Engineer: The target is the sulfurtransferase complex subunit TusB from Gammaproteobacteria.

Target sequence: MSTTLHILFSAELPPALARLWSPGDSLLLAGAAVTLALRARPDGGQPATALPAPVFALAADVQARGLGERWPAGTPLLEAEDWVRLVTRHDKSLSWS

Starting nanobody: QLQLVESGGGLVQAGGSLRLSCTASGRLVFTGWFRQGPGKEREFVALIFIPTGTTYYADSVKGRFTISRDNAKNTLYLQMNSLKSEDTAVYYCAALAPLDRPLELKLYWGKGTRVTVSS

The predicted pose of the binder on its target:
Amino acid sequence: MSTTLHILFSAELPPALARLWSPGDSLLLAGAAVTLALRARPDGGQPATALPAPVFALAADVQARGLGERWPAGTPLLEAEDWVRLVTRHDKSLSWS
Amino acid sequence: QLQLVESGGGLVQAGGSLRLSCTASGRLVFTGWFRQGPGKEREFVALIFIPTGTTYYADSVKGRFTISRDNAKNTLYLQMNSLKSEDTAVYYCAALAPLDRPLELKLYWGKGTRVTVSS
């Protein structure tokens, strides 16, 4: 089946995203959504499993919010060119705001 | 189908300035510039996230290039100052934009505009 890149722009995880999630899908956290990686994990690295996996975050959005020093291992940071590659590796993209 | 039309490329002396434009025919979520120099892979230059206006730059262009947008004209600009020979490339406009279904997005590329920086 087709794979979807889910791009989330808000700090709330929509229930519909979980319902549409399929094997091969990926989650990209952009803008305010990068804060979800911190709320889904206590400091000390737990639990990234509150978000669908694999999950990525835009490095510039993390830095813009001063979160770089607190950023958890296990949620890769992407530069902008990396999101373009990520888009091209999926059959389609959905935006969530 | 979204149309992206670049313009503004040309020949410029090192240290000079040039402004690229990219006009889009529809709504955008992300838009930005990539470039491909001779014998190199396509690389990121600058990007703007349209809902918040947040901008992103490659380290190699920070402080020299400025991305901006004119919402009324649906036009993306790249102001390139203090140009160097290493900036010689074909510059491509790229955009992530809605399809027929408002949530579904697709990546579009322009045909490119050539910038040559002479020493």
């Amino acid at each position: 089946m087709s794979t979807t890149l889910h791009i989330l722009f808000s700090a709330e995880l929509p229930p519909a995203l979980a319902r549409l999630w399929s094997p091969g899908d990926s989650l990209l956290l952009a803008g305010a959504a990068v804060t979800l990686a911190l709320r889904a994990r206590p400091d000390g690295g737990q639990p990234a499993t509150a978000l669908p996996a694999p999950v990525f975050a835009l490095a510039a959005d993390v830095q813009a919010r001063g979160l770089g020093e607190r950023w958890p291992a296990g949620t890769p940071l992407l530069e902008a060119e990396d999101w373009v590659r990520l888009v091209t590796r999926h059959d389609k993209s959905l935006s969530w705001s | 189908q979204l149309q992206l039309v670049e313009s503004g490329g040309g020949l410029v002396q090192a240290g000079g300035s040039l402004r690229l434009s990219c006009t889009a025919s529809g709504r955008l979520v992300f838009t930005g510039w990539f470039r491909q120099g001779p014998g190199k892979e396509r690389e990121f230059v600058a990007l703007i996230f349209i809902p918040t206006g947040t901008t992103y730059y490659a380290d190699s262009v920070k402080g020299r290039f400025t991305i901006s947008r004119d919402n009324a004209k649906n036009t993306l600009y790249l102001q390139m100052n203090s140009l160097k020979s290493e900036d010689t490339a074909v510059y491509y406009c790229a955009a992530l934009a809605p399809l027929d279904r408002p949530l579904e997005l697709k990546l579009y590329w322009g045909k490119g505009t050539r910038v040559t920086v002479s020493s």

Analyst: Every structure here is computed, and every binding outcome is inferred from those models rather than measured.

Engineer: Numbering each chain sequentially, what does L47I/L105N do to the nanobody?

Analyst: It is predicted to impair binding. In the parent, L47 touches target W83, while L105 pairs backbones with target S93 and rests against S93 and S95. The variant has no reliable pose; polar asparagine may suit that spot poorly.

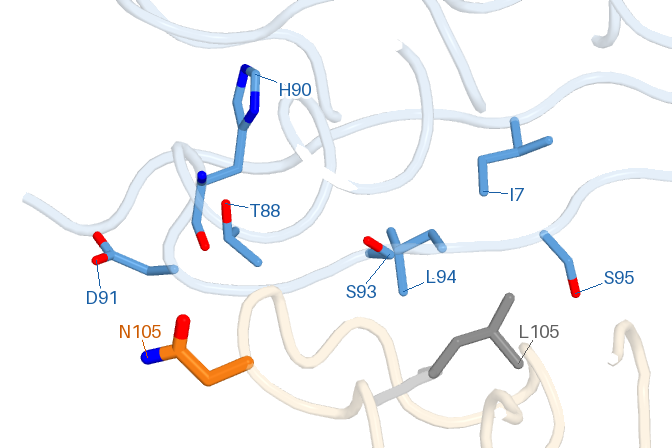
L105N overlaid on the parent's pose near target S93 and S95, with the old side chain gray, the new orange and target residues blue. Here and below, any dashes link polar atoms that lie close in one sampled model; the discussion ignores those that don't recur across predictions.

Engineer: What about F30Y/E104R?

Analyst: That variant is predicted to bind worse. F30 sits among target F9, L58 and W83, and E104 against target K92 and L94. No dependable placement emerges, but burying a hydroxyl or putting arginine beside lysine could be costly.

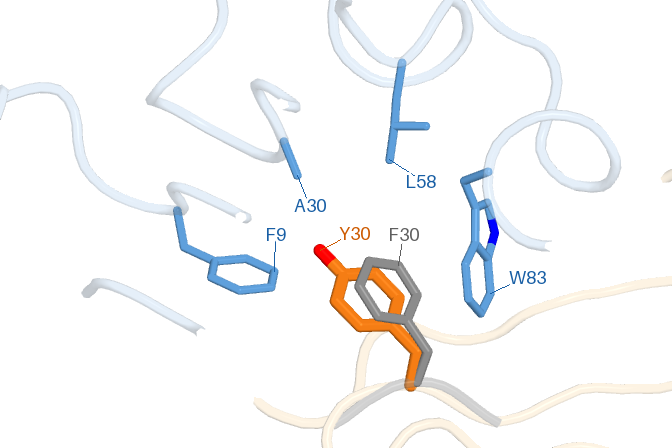
F30Y overlaid on the parent's pose near target F9, L58 and W83.

Engineer: And F30M/L47W/L96V?

Analyst: It is predicted to bind more weakly. All three original residues touch target W83, so reshaping them together may spoil the fit around its ring. The new contacts are uncertain.

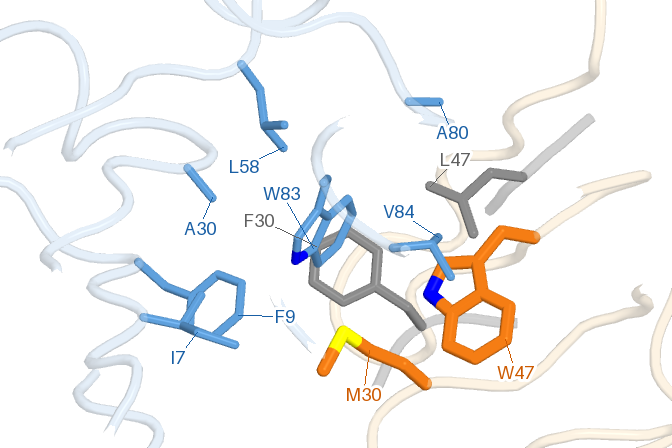
F30M/L47W near target F9, A80 and W83.

Engineer: How does Y56T/P98Y fare?

Analyst: It is predicted to bind better and becomes the parent. T56 keeps target A80 but gives up A60 and the hydrogen bond to D61. Y98 reaches target S95, where proline had no lasting contact, and binder L103 gains target W96. These gains may outweigh the losses.

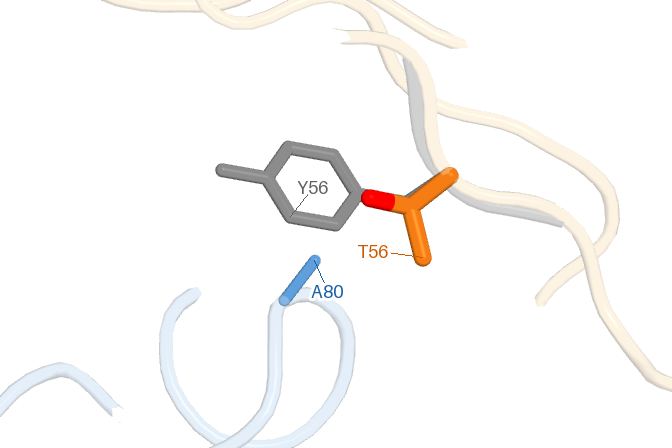
Y56T near target A80, with the old binder overlaid on the new pose.

Engineer: What happens with T56R/L96K?

Analyst: The pair is predicted to diminish binding sharply. The parent's T56 touches target A80, and its L96 touches target V87. The variant cannot be placed reliably, possibly because lysine brings charge into a hydrophobic patch.

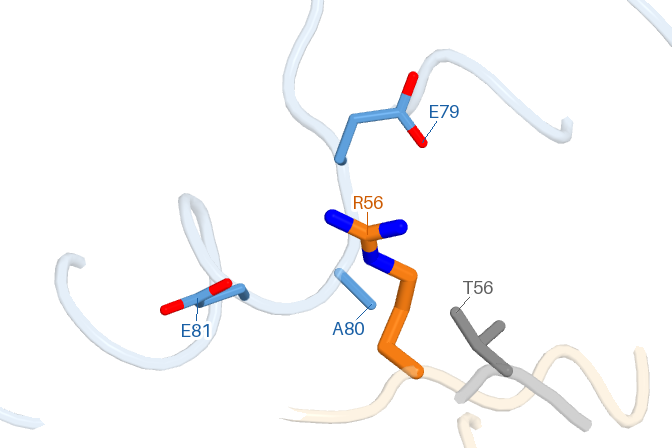
T56R near target E79, A80 and E81.

Engineer: And T56Y/L99T/V105 in place of L105, that is, T56Y/L99T/L105V?

Analyst: These edits are predicted to improve binding and carry forward. Y56 regains target A60 and the D61 hydrogen bond, a plausible source of the gain. V105 preserves leucine's contacts, including the backbone bond to target S93, while residue 99 has no stable contact either way.

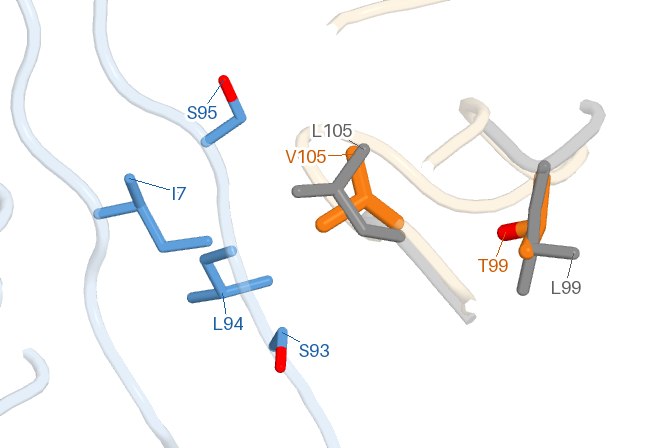
L105V/L99T with target S93, L94 and S95.

Engineer: What does F30S/L96D do?

Analyst: It is predicted to bind far worse. S30 loses target F9 and W83, and D96 trades W83 for a hydrogen bond to target S93. The binder shifts, and its Y98 leaves target S95. One polar bond apparently cannot replace that hydrophobic cover.

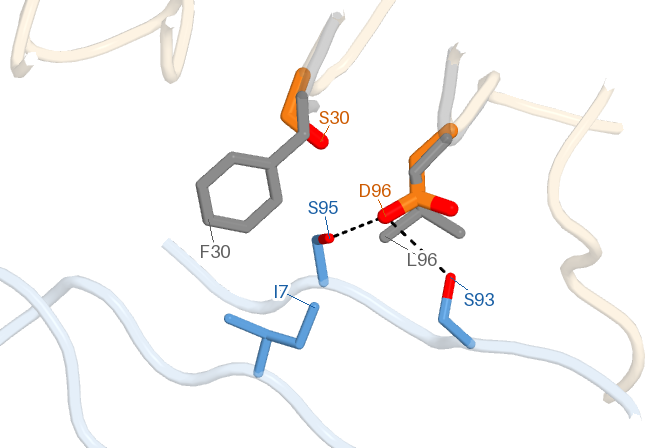
L96D/F30S with target I7, S93 and S95, the old binder overlaid on the new pose.

Engineer: How about Y56M/V105Y?

Analyst: This variant is predicted to bind much more weakly, with no trustworthy pose. Methionine lacks the hydroxyl that Y56 can offer target D61, and tyrosine may crowd the place where V105 lies against target S93 and S95.

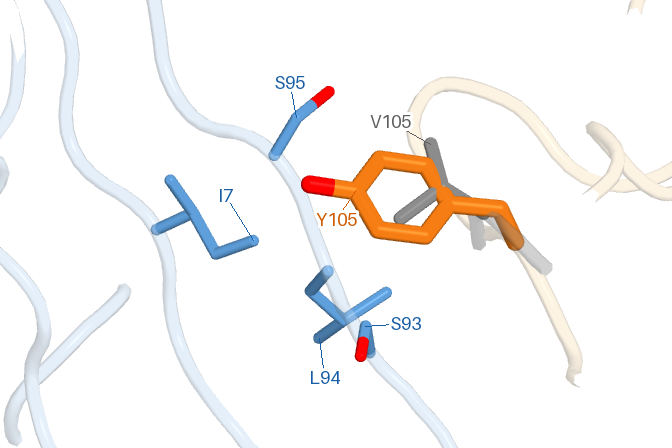
V105Y near target I7, S93 and S95.

Engineer: And L96F/V105K?

Analyst: It is predicted to impair binding severely. L96 meets target W83, and V105 pairs with target S93. Their replacements' contacts are unresolved, though a rigid ring or a long charged chain might fit these sites badly.

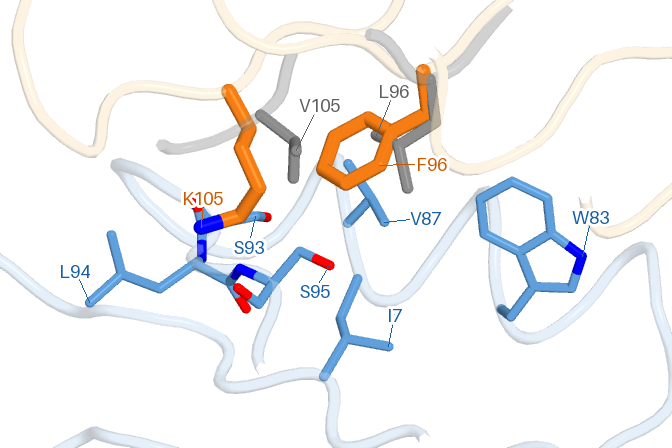
V105K/L96F overlaid on the parent's pose near target W83, V87 and S93.

Engineer: What comes of F30W/F49L?

Analyst: The variant is predicted to bind more tightly and takes over as parent. Residue 30 moves from target F9 and W83 to W83 and V84, while residue 49 switches from F9 to W83. Binder L96 also regains target V87. The larger ring and smaller leucine may together cover this helix better.

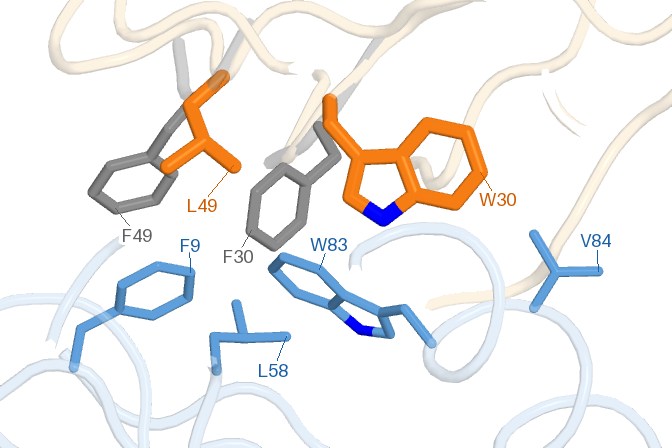
F30W/F49L near target F9, W83 and V84.

Engineer: What about L96I/Y98R?

Analyst: It is predicted to diminish binding. I96 keeps target W83 but loses V87, which binder L107 picks up. R98 only grazes target S95 and S97, without tyrosine's hydrogen bond to S95. Either loss could contribute.

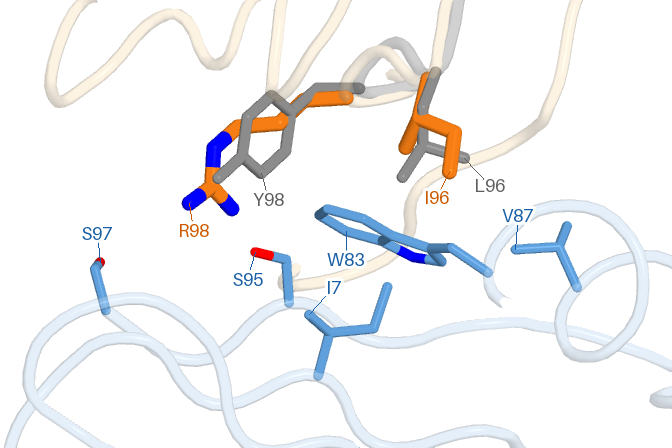
L96I/Y98R near target W83, V87 and S95.

Engineer: And Y98L/E104Q?

Analyst: That pair is predicted to bind worse. L98 loses both the packing and the hydrogen bond with target S95, whereas Q104, like glutamate, merely brushes target K92, S93 and L94. This points tentatively to position 98, although removing a charge may also matter.

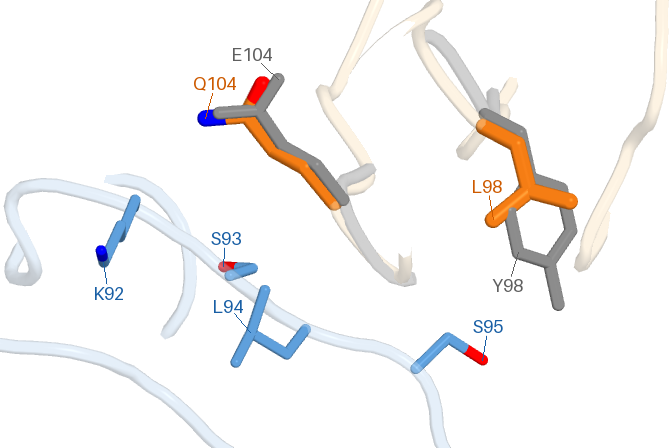
E104Q/Y98L with target K92, L94 and S95.

Engineer: How does L49V/Y56W fare?

Analyst: It is predicted to boost binding, so both edits stay. V49 touches target F9 as well as W83. W56 gives up the hydrogen bond to target D61 but adds L58 and E79 to A60 and A80. Binder P51 and T52 also reach target F9, suggesting that broader packing repays the lost bond.

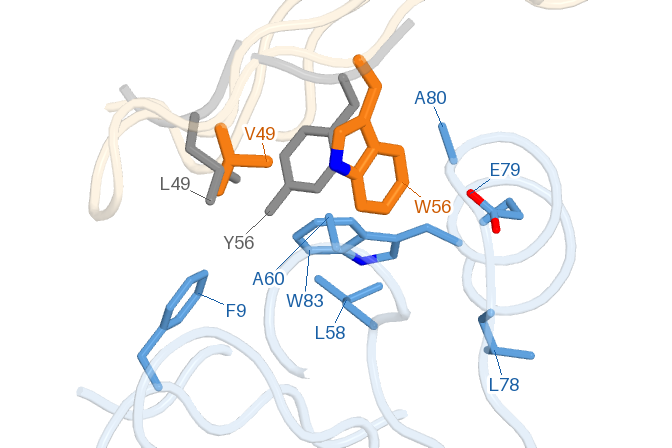
Y56W/L49V near target F9, L58, E79 and W83.

Engineer: What does R27E/Y98R do?

Analyst: Predicted binding is about unchanged, and the parent stays. E27 loses a faint touch on target S97, and R98 skims target S95 without hydrogen bonding. The contacts don't explain this tolerance, but it suggests that L96I mattered more in L96I/Y98R.

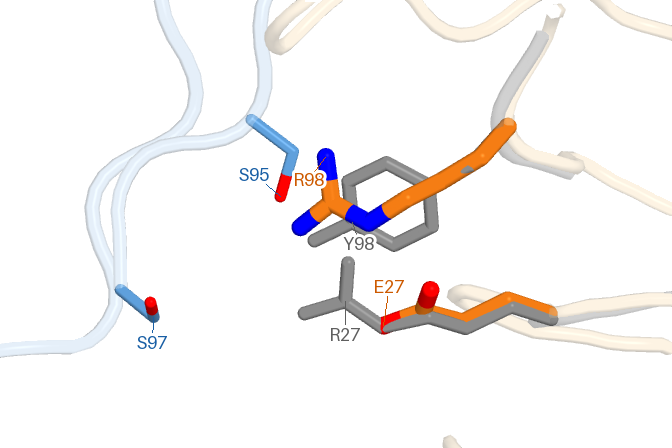
Y98R/R27E with target S95 and S97.

Engineer: And L96I/L103Y?

Analyst: It is predicted to bind far more weakly. I96 again loses target V87, and binder T52 leaves target F9. Y103 retains leucine's contacts with target L94 and W96 and its backbone bond to S95. These modest changes don't account for so large a drop.

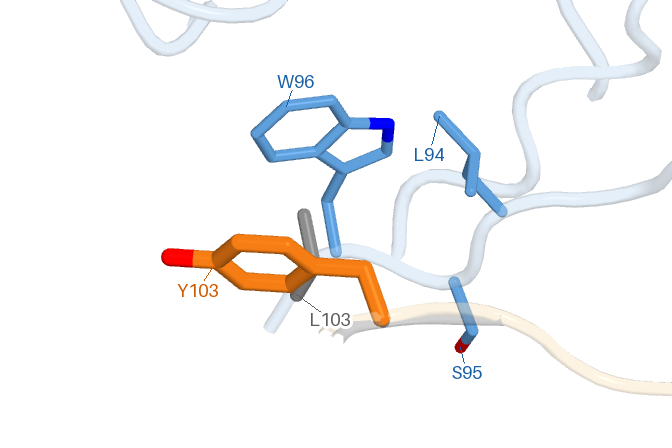
L103Y near target L94, S95 and W96.

Engineer: What happens with V49W/Y98F/L103W?

Analyst: Together they are predicted to impair binding greatly, leaving no convincing pose. Tryptophan may be too bulky where V49 meets target F9 and W83, or where L103 meets target L94 and W96. F98 also lacks a hydroxyl to offer target S95.

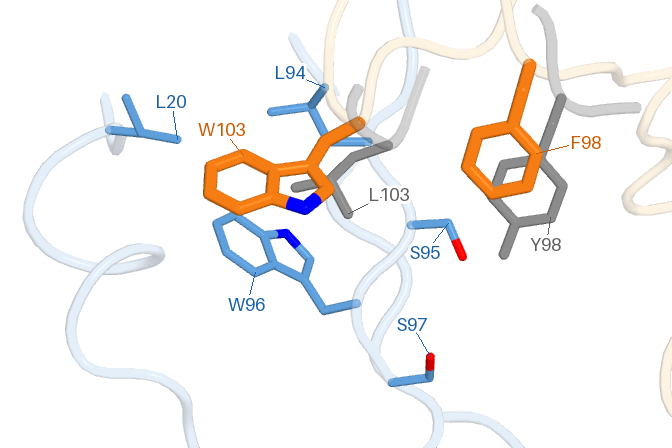
L103W/Y98F near target L94, S95 and W96.

Engineer: How about Y98R/L103I/V105T?

Analyst: This one is predicted to bind much worse. I103 keeps leucine's contacts. R98 and T105 hydrogen bond to the backbone of target S95 and S93 respectively, but lose the packing that Y98 and V105 provide. Those polar bonds may not repay the cost of shedding water.

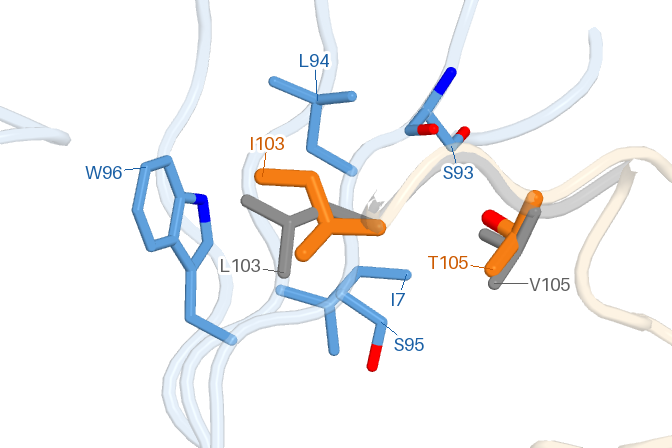
L103I/V105T near target S93, L94, S95 and W96.

Engineer: Which design comes out best overall?

Analyst: The one carrying F30W/F49V/Y56W/P98Y/L99T/L105V relative to the start. It is predicted to bind far better, with a confidently modelled interface.

Its sequence: QLQLVESGGGLVQAGGSLRLSCTASGRLVWTGWFRQGPGKEREFVALIVIPTGTTWYADSVKGRFTISRDNAKNTLYLQMNSLKSEDTAVYYCAALAYTDRPLEVKLYWGKGTRVTVSS

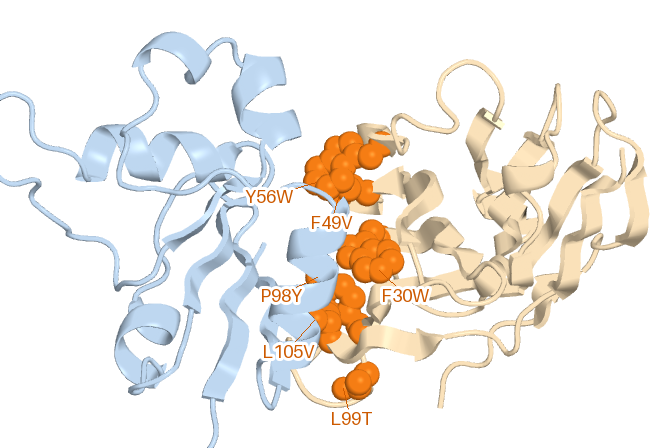
The whole final complex, with the target pale blue, the binder pale orange and side chains that differ from the start as orange spheres.

Engineer: What does this target want from a binder?

Analyst: The predictions favor hydrophobic cover over target F9, W83, V84 and V87, supplied by a large aromatic at binder position 30, a compact aliphatic at 49 and leucine at 96. Binder W56 extends that cover over target L58, A60 and A80.

They also favor backbone pairing with the target strand at S93 and S95, using valine or leucine at binder position 105 and leucine at 103. Binder Y98 adds packing and a hydrogen bond at target S95, although arginine is tolerated there in one pairing.

They disfavor replacing binder L96 or L103, shrinking position 30, and putting polar, charged or aromatic side chains at 105. Because the edits always come in combination, each single-position preference remains an inference.